# Design review: a nanobody against a Eubacteriales DUF6504 protein

The target, a DUF6504 domain-containing protein from Eubacteriales: MSKLIDKPIKVQVSGTLNASIPNPVAFRYRDSTFAIRVVEEWKDTGEWWNDEAEKIFYRVAAASPPDDDGRAGARLFEIYQDTRTKRWYLYKAYD

The starting nanobody (VHH): QVQLQESGGGSVQAGGSLTLSCAASGYTSSIDLMGWFRQAPGKENEGVAAIEIKSGGTTYADSVKGRFTISRDNAKDTVYLRMNSLKPEDTAIYYCASFADEPDSFELKAYWGQGTQVTVSS

Here is the predicted structure of the unmutated complex.
């Protein structure tokens, strides 16, 4: 299952030798900071006729807190950067 | 405001082990996440392992799962990366990083160490 969130987040990107797009490595949402690995990225041109900027989407794997059984898991998220404003948003969270 | 000091790097033969340390000082109470990143020549910087400070939750790159363990000494603001079964592909500069929220910024506040070289020879 996935939940649409679409809320602003803070992201740290890493430096790269040959990156054409940002390489996010961590983000903070509410009270939690997640280390992430990018699994997939893609661009969405947006609704330019409605003044929407191009967005870069990332599907990322992140650490999750241990559950009641003490198992730590990985969660999948989709985050994006608005390429005009350079702001980042948490788009979806998967279970 | 946060200083990170890595130690423990060096040279080892394939199959060997090393433990890296990263000691944090300064305003360490604001740190939410600490981790290790590495950069090999001609490659992008990649995350290796990270630990969430309050929960203890850990994450690992697929290439190091089962071989590397990140841990934390609660009393010393220090994280460790125990690296076992080292391979030549693990050769890189390893950087410690810490991440904290800063209210006046779009970006997560990150502090990076200077890096420590790990060389694994066959």
């Amino acid at each position: 299952m996935s939940k649409l969130i679409d809320k602003p987040i803070k992201v740290q990107v890493s430096g790269t030798l040959n990156a054409s797009i940002p390489n996010p490595v961590a983000f903070r949402y509410r009270d939690s900071t997640f280390a992430i690995r990018v699994v997939e990225e893609w661009k969405d041109t947006g609704e330019w006729w409605n003044d929407e900027a191009e967005k870069i989407f990332y599907r990322v794997a992140a650490a999750s807190p241990p559950d009641d059984d003490g198992r730590a898991g990985a969660r999948l998220f989709e985050i994006y950067q608005d390429t005009r404003t350079k702001r980042w948003y948490l788009y979806k969270a998967y279970d | 405001q946060v200083q990170l000091q890595e130690s423990g790097g060096g040279s080892v033969q394939a199959g060997g082990s090393l433990t890296l340390s990263c000691a944090a000082s300064g305003y360490t109470s604001s740190i939410d996440l600490m981790g290790w990143f590495r950069q090999a020549p001609g490659k992008e910087n990649e995350g290796v392992a990270a630990i969430e400070i309050k929960s203890g939750g850990t994450t690992y790159a697929d290439s190091v799962k089962g071989r590397f363990t990140i841990s934390r000494d609660n009393a010393k603001d220090t994280v460790y990366l125990r690296m076992n079964s080292l391979k030549p592909e693990d050769t890189a500069i390893y950087y410690c990083a810490s991440f904290a929220d800063e209210p006046d910024s779009f970006e997560l506040k990150a502090y990076w160490g200077q890096g420590t070289q790990v060389t694994v020879s066959s």

The modelled site lay mostly on the target's strands, including K10 to Q12, S14 to T16, V25, A26, R28, T33 to R37 and R87, and extended onto loops such as A63 to P66. All structures and binding effects were computed, and none was measured.

Numbering is sequential along each chain and follows no antibody scheme. Below, target residues are labelled as such, and all others belong to the binder. The starting design served as the first lead.

## CDR3 and CDR1

Trial 1 made F106H/L108F in CDR3. The starting design had no reliable pose, so neither old residue had assignable contacts. The variant's predicted affinity was lower than that of the current lead. It also lacked a reliable pose, leaving no structural explanation, and was dropped.

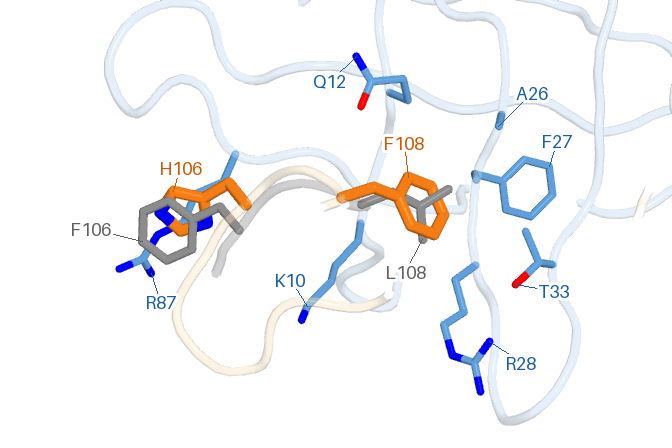
F106H/L108F is shown near target K10, Q12, R28 and R87, with old side chains gray, new ones orange and target residues blue. The close-ups each come from a single predicted structure, whose polar contacts are dashed; a bond that most other predictions lack is treated as absent in the text.

Trial 2 paired CDR1 and CDR3 substitutions, L33T/D101W, again at residues with unknown partners. Benchmarked against the current lead, the variant ranked lower for predicted binding. Its placement remained uncertain, so contacts could not explain the loss, and the starting design was kept.

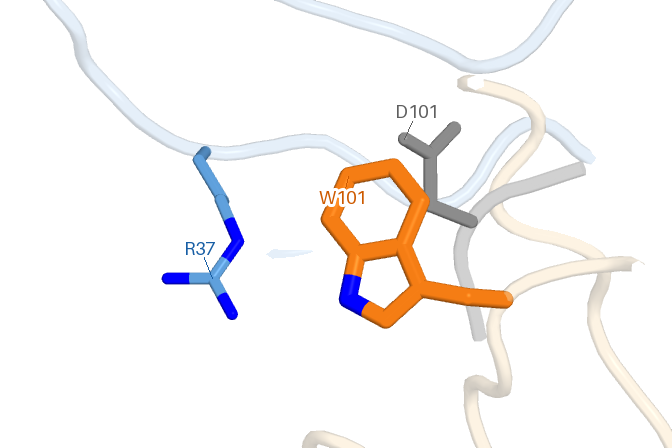
D101W is shown beside target R37, with the old binder laid onto the new pose.

Trial 3 made two conservative CDR1 substitutions, D32E/L33I, on the same unplaced starting design. In terms of predicted binding, this was a large improvement over the current lead. A defined pose emerged, with E32 forming a salt bridge to target R28 and resting against target T33, and I33 lying across target T33, F34 and A35. Glutamate's extra reach and isoleucine's branching may have suited this strand surface, though neither was tested alone. Both were carried forward.

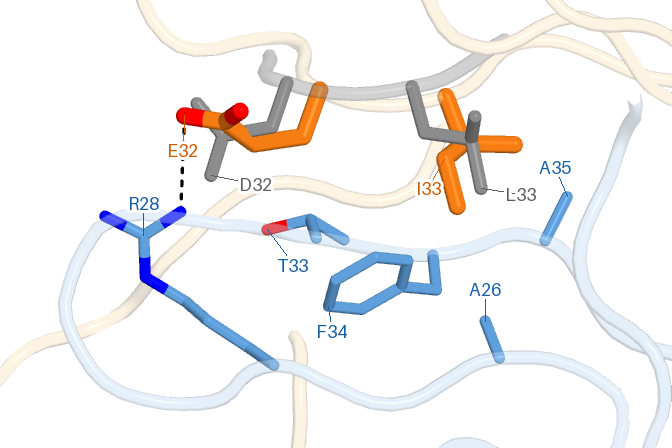
D32E/L33I is shown with target R28, T33, F34 and A35.

## Around target K10, R28 and T33

Trial 4 made S105R in CDR3, where serine had only grazed target K10. The variant was predicted to lose much of its affinity. It could no longer be placed reliably, perhaps because a long, positive side chain was crowded or repelled beside that lysine. Serine stayed.

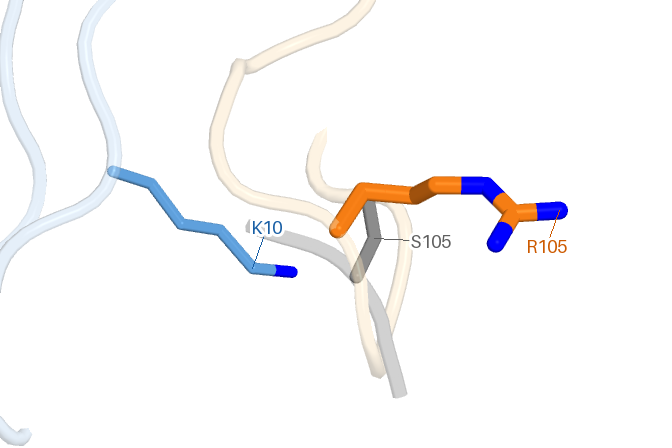
S105R is shown beside target K10.

Trial 5 made D101A, removing a CDR3 aspartate that formed salt bridges with target K10 and R28 and lay against the arginine. With the current lead as reference, computed affinity decreased sharply. The defined pose disappeared too, suggesting that this charge pairing anchored the loop in a way that alanine's methyl group could not.

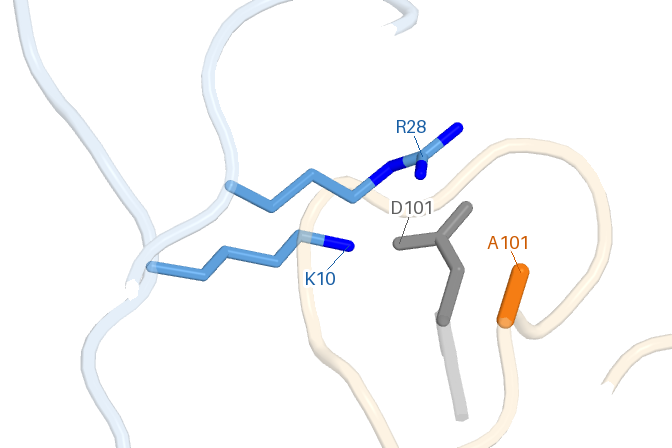
D101A is shown with target K10 and R28, the variant laid onto the earlier design's pose.

Trial 6 made I33L/F106P. I33 had covered target T33 to A35, and F106 had leaned on target R87. Following these substitutions, the target was expected to be bound far more weakly than by the current lead. L33 kept only target A35, and P106 merely brushed target I9 and K10. In the framework, F37 lost its contact with target S14, and E44 its hydrogen bonding to target T16. Leucine may have fitted the strand less well, or proline may have reshaped CDR3. Neither was adopted.

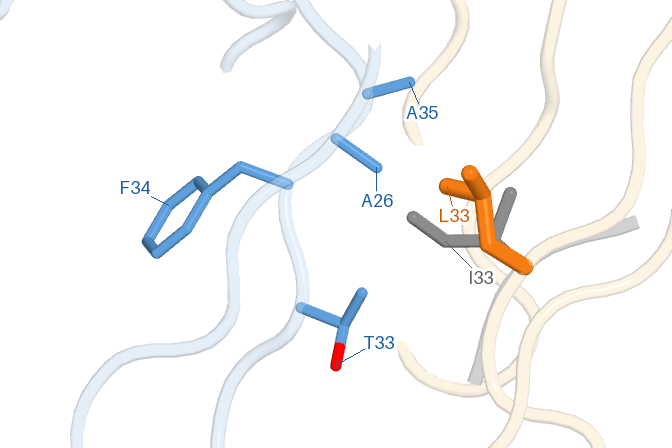
I33L is shown with target A26, T33, F34 and A35.

Trial 7 made E32I/K54D. E32 had paired with target R28 and touched target T33, while K54 in CDR2 had scarcely reached target D31. The variant's modelled affinity appeared far lower than that of the current lead, and no dependable pose remained. Losing the salt bridge and placing an acid near target D31 were both plausible causes.

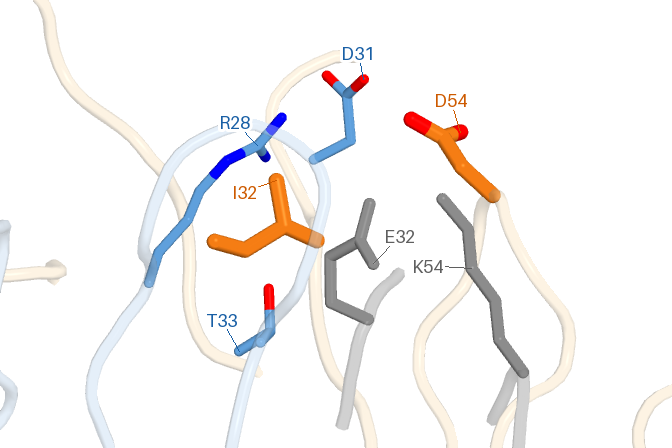
E32I/K54D is shown with target R28, D31 and T33.

## CDR2 and CDR3 on either side of the site

Trial 8 made T58V/T59I in CDR2. T58 had shared a backbone-to-backbone hydrogen bond with target S64, and T59 had sat against target A35 and A63. Benchmarked against the current lead, the variant ranked higher for computed binding. V58 only skimmed target A63 and S64, but I59 kept the threonine's partners and added target I36 and R37. That broader nonpolar packing probably helped, although the pair was not separated. The variant became the current lead.

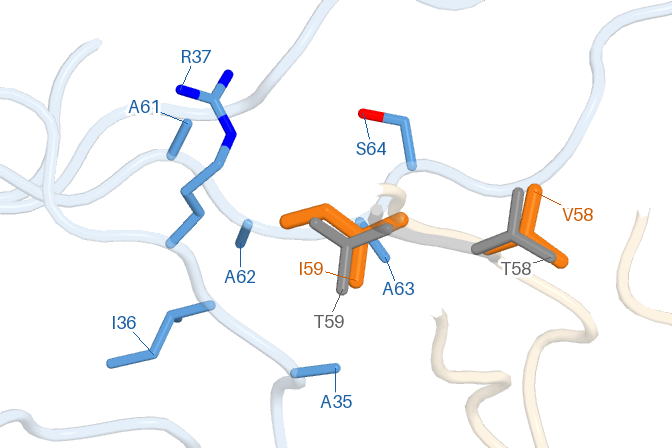
T58V/T59I is shown with target A35, I36, R37, A63 and S64.

Trial 9 made E52S/V58N. E52 had lain against target F34 and A63 and hydrogen-bonded to the backbone of target A35, while V58 had made light contact with target A63 and S64. In terms of predicted binding, this was a large step backward from the current lead. S52 just reached target T33, and N58 just reached target A63. Elsewhere, I59 gained target A62 and the Y60 backbone bonded to target R37, but E44 lost its bond to the backbone of target T16. Serine was probably too short to replace glutamate, though N58 may have shared the blame.

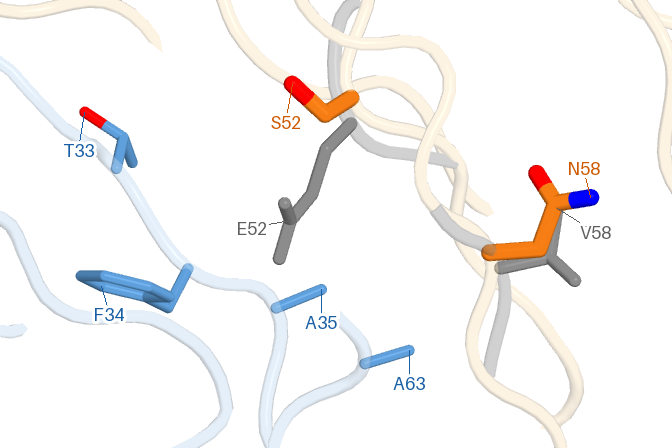
E52S/V58N is shown with target T33, F34, A35 and A63.

Trial 10 made D101W/A110F in CDR3. D101 had bridged target K10 and R28, and A110 had lightly touched target Q12. The variant was predicted to lose a great deal of affinity, and its pose was unresolved. As with D101A, removing the negative charge could account for this, although the added aromatic bulk may also have interfered.

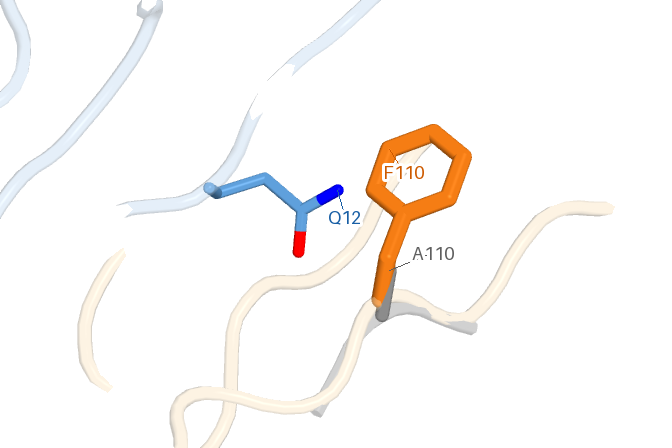
A110F is shown beside target Q12, the variant laid onto the earlier design's pose.

Trial 11 made G57N in CDR2, where glycine had only glancing contact with the target loop from A63 to P66. Relative to the current lead, predicted affinity increased. N57 settled against target A63, S64 and P65, and neighboring V58 now met target P66. I33 gave up target F34, and L108 gave up target K10. A closer fit to the loop apparently outweighed those losses, and N57 was carried forward.

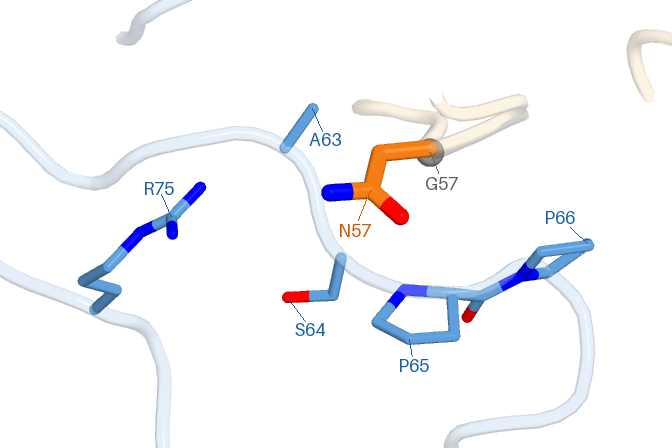
G57N is shown with target A63 to P66 and R75.

Trial 12 made A100V at a CDR3 position with no persistent target contact. Following the substitution, the target was expected to be bound about as well as by the current lead. Valine found no lasting partner either, although L108 picked up target F27. The position seemed to lie outside the contact surface, and alanine was retained.

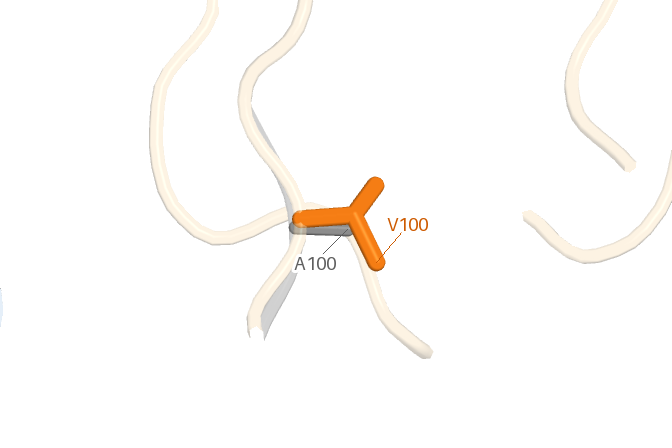
A100V is shown with no target residue close enough to be drawn.

Trial 13 made N57I, replacing the asparagine that rested on target A63, S64 and P65. The variant's computed affinity appeared much lower than that of the current lead. Isoleucine touched the same residues, so local contacts did not explain the drop. Elsewhere, I33, E44 and I59 gained contacts, while E52 lost its packing against target F34 and A63. Possibly asparagine supplied contact that glycine lacked while allowing a loop shape that branched, nonpolar isoleucine could not.

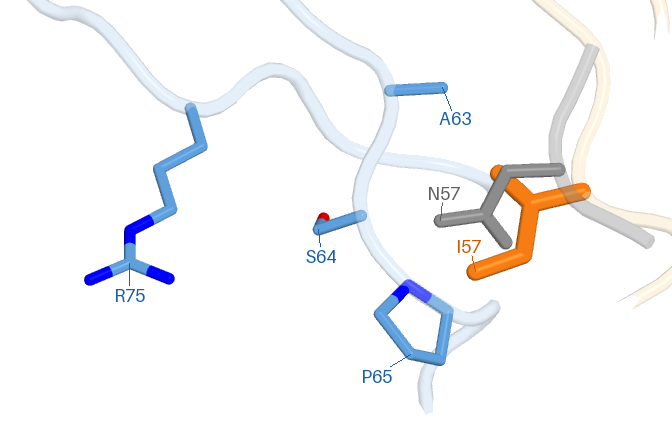
N57I is shown with target A63, S64, P65 and R75.

## The nonpolar CDR3 residues and CDR2 position 52

Trial 14 made L108A, shortening a leucine that lay across target Q12, A26 and R28. Benchmarked against the current lead, the variant ranked far lower for predicted binding. No trustworthy pose survived, suggesting that leucine's bulk was needed to seat CDR3 on these strands.

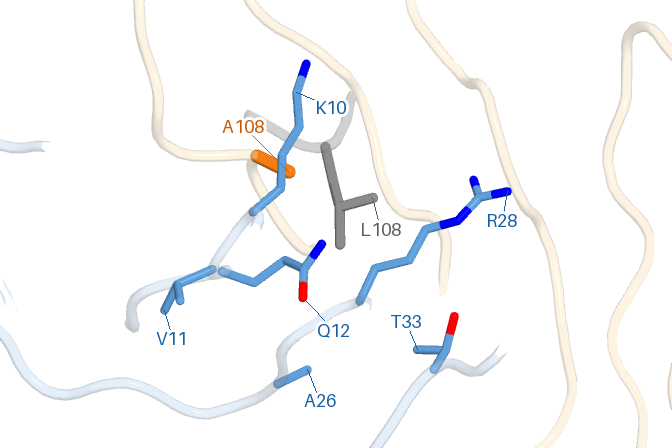
L108A is shown with target K10, Q12, A26 and R28.

Trial 15 made F106I, replacing the ring that met target R87. In terms of modelled binding, this was neither a clear gain nor a clear loss relative to the current lead. I106 made only faint contact with target I9 and K10, which implied that packing against target R87 was dispensable. F106 stayed.

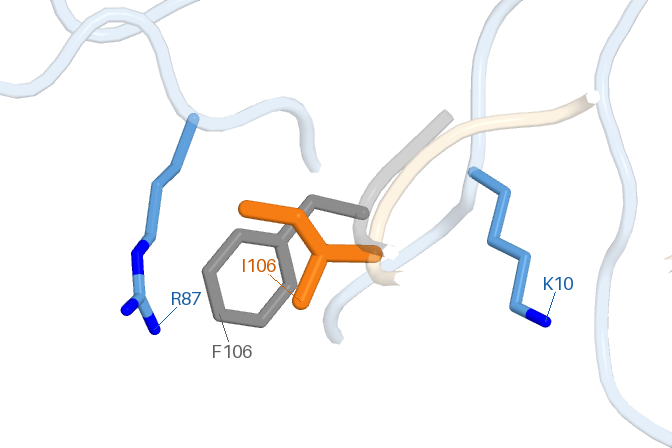
F106I is shown with target K10 and R87.

Trial 16 combined A100V/F106I, changing the alanine that had no steady partner and the phenylalanine beside target R87. The variant was predicted to keep roughly the affinity of the current lead. V100 remained unengaged, I106 brushed target I9 and K10, and L108 again gained target F27. The substitutions showed no sign of cooperating and were not adopted.

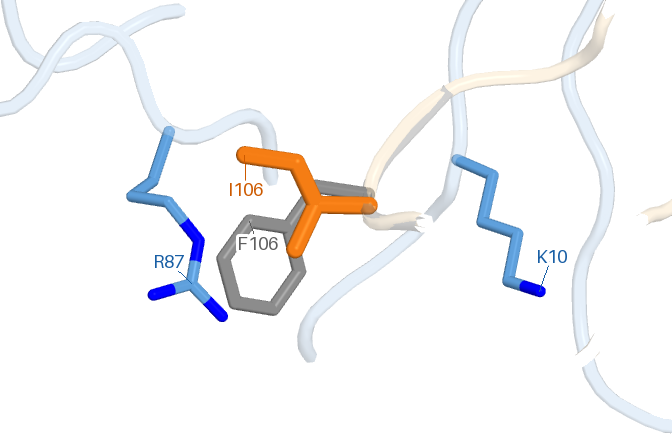
F106I in the A100V/F106I variant is shown with target K10 and R87.

Trial 17 made E52W/F106L. E52 had engaged target F34, A63 and the backbone of target A35, while F106 had contacted target R87. Against the current lead, predicted affinity decreased steeply, and the binder could not be placed with confidence. Since position 106 had tolerated isoleucine, the likelier cause was bulky tryptophan displacing glutamate's hydrogen bond, but this was not isolated.

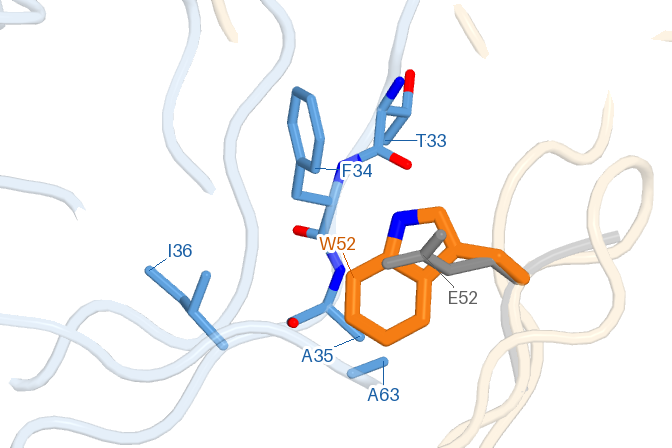
E52W is shown with target T33 to I36 and A63, the variant laid onto the earlier design's pose.

## The whole interface

The best design came from trial 11 and carried D32E/L33I/G57N/T58V/T59I. It ranked far above the start for predicted binding and had a confidently modelled interface.

Its sequence: QVQLQESGGGSVQAGGSLTLSCAASGYTSSIEIMGWFRQAPGKENEGVAAIEIKSGNVIYADSVKGRFTISRDNAKDTVYLRMNSLKPEDTAIYYCASFADEPDSFELKAYWGQGTQVTVSS

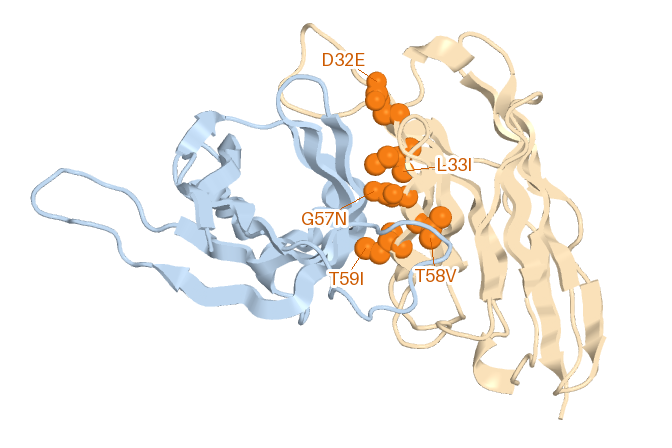
The final complex is shown with the target pale blue, the binder pale orange and the side chains that differ from the start as orange spheres.

The predictions favored acidic side chains facing the target's basic patch: D101 against target K10 and R28, and E32 against target R28. They also favored substantial nonpolar residues on the strands, with I33 on target T33 and A35, I59 along target A35 to R37, and L108 on target Q12, A26 and R28. Single substitutions supported D101 and L108, whereas the evidence for the others came from pairs.

In CDR2, the preferred arrangement had E52 bonding to the backbone of target A35 and N57 fitting the target loop. Beside it, V58 met target P66 and, in the final model, shared a backbone hydrogen bond with target S64. F99 and framework residues F37, E44 and N45 also made contacts but were never varied.

Positions 100 and 106 accepted valine and isoleucine respectively, without predicted benefit. The predictions argued against removing the charge at 101, trimming 108 to alanine, or placing arginine at 105 or isoleucine at 57. Less directly, they also disfavored giving up the glutamates at 32 and 52.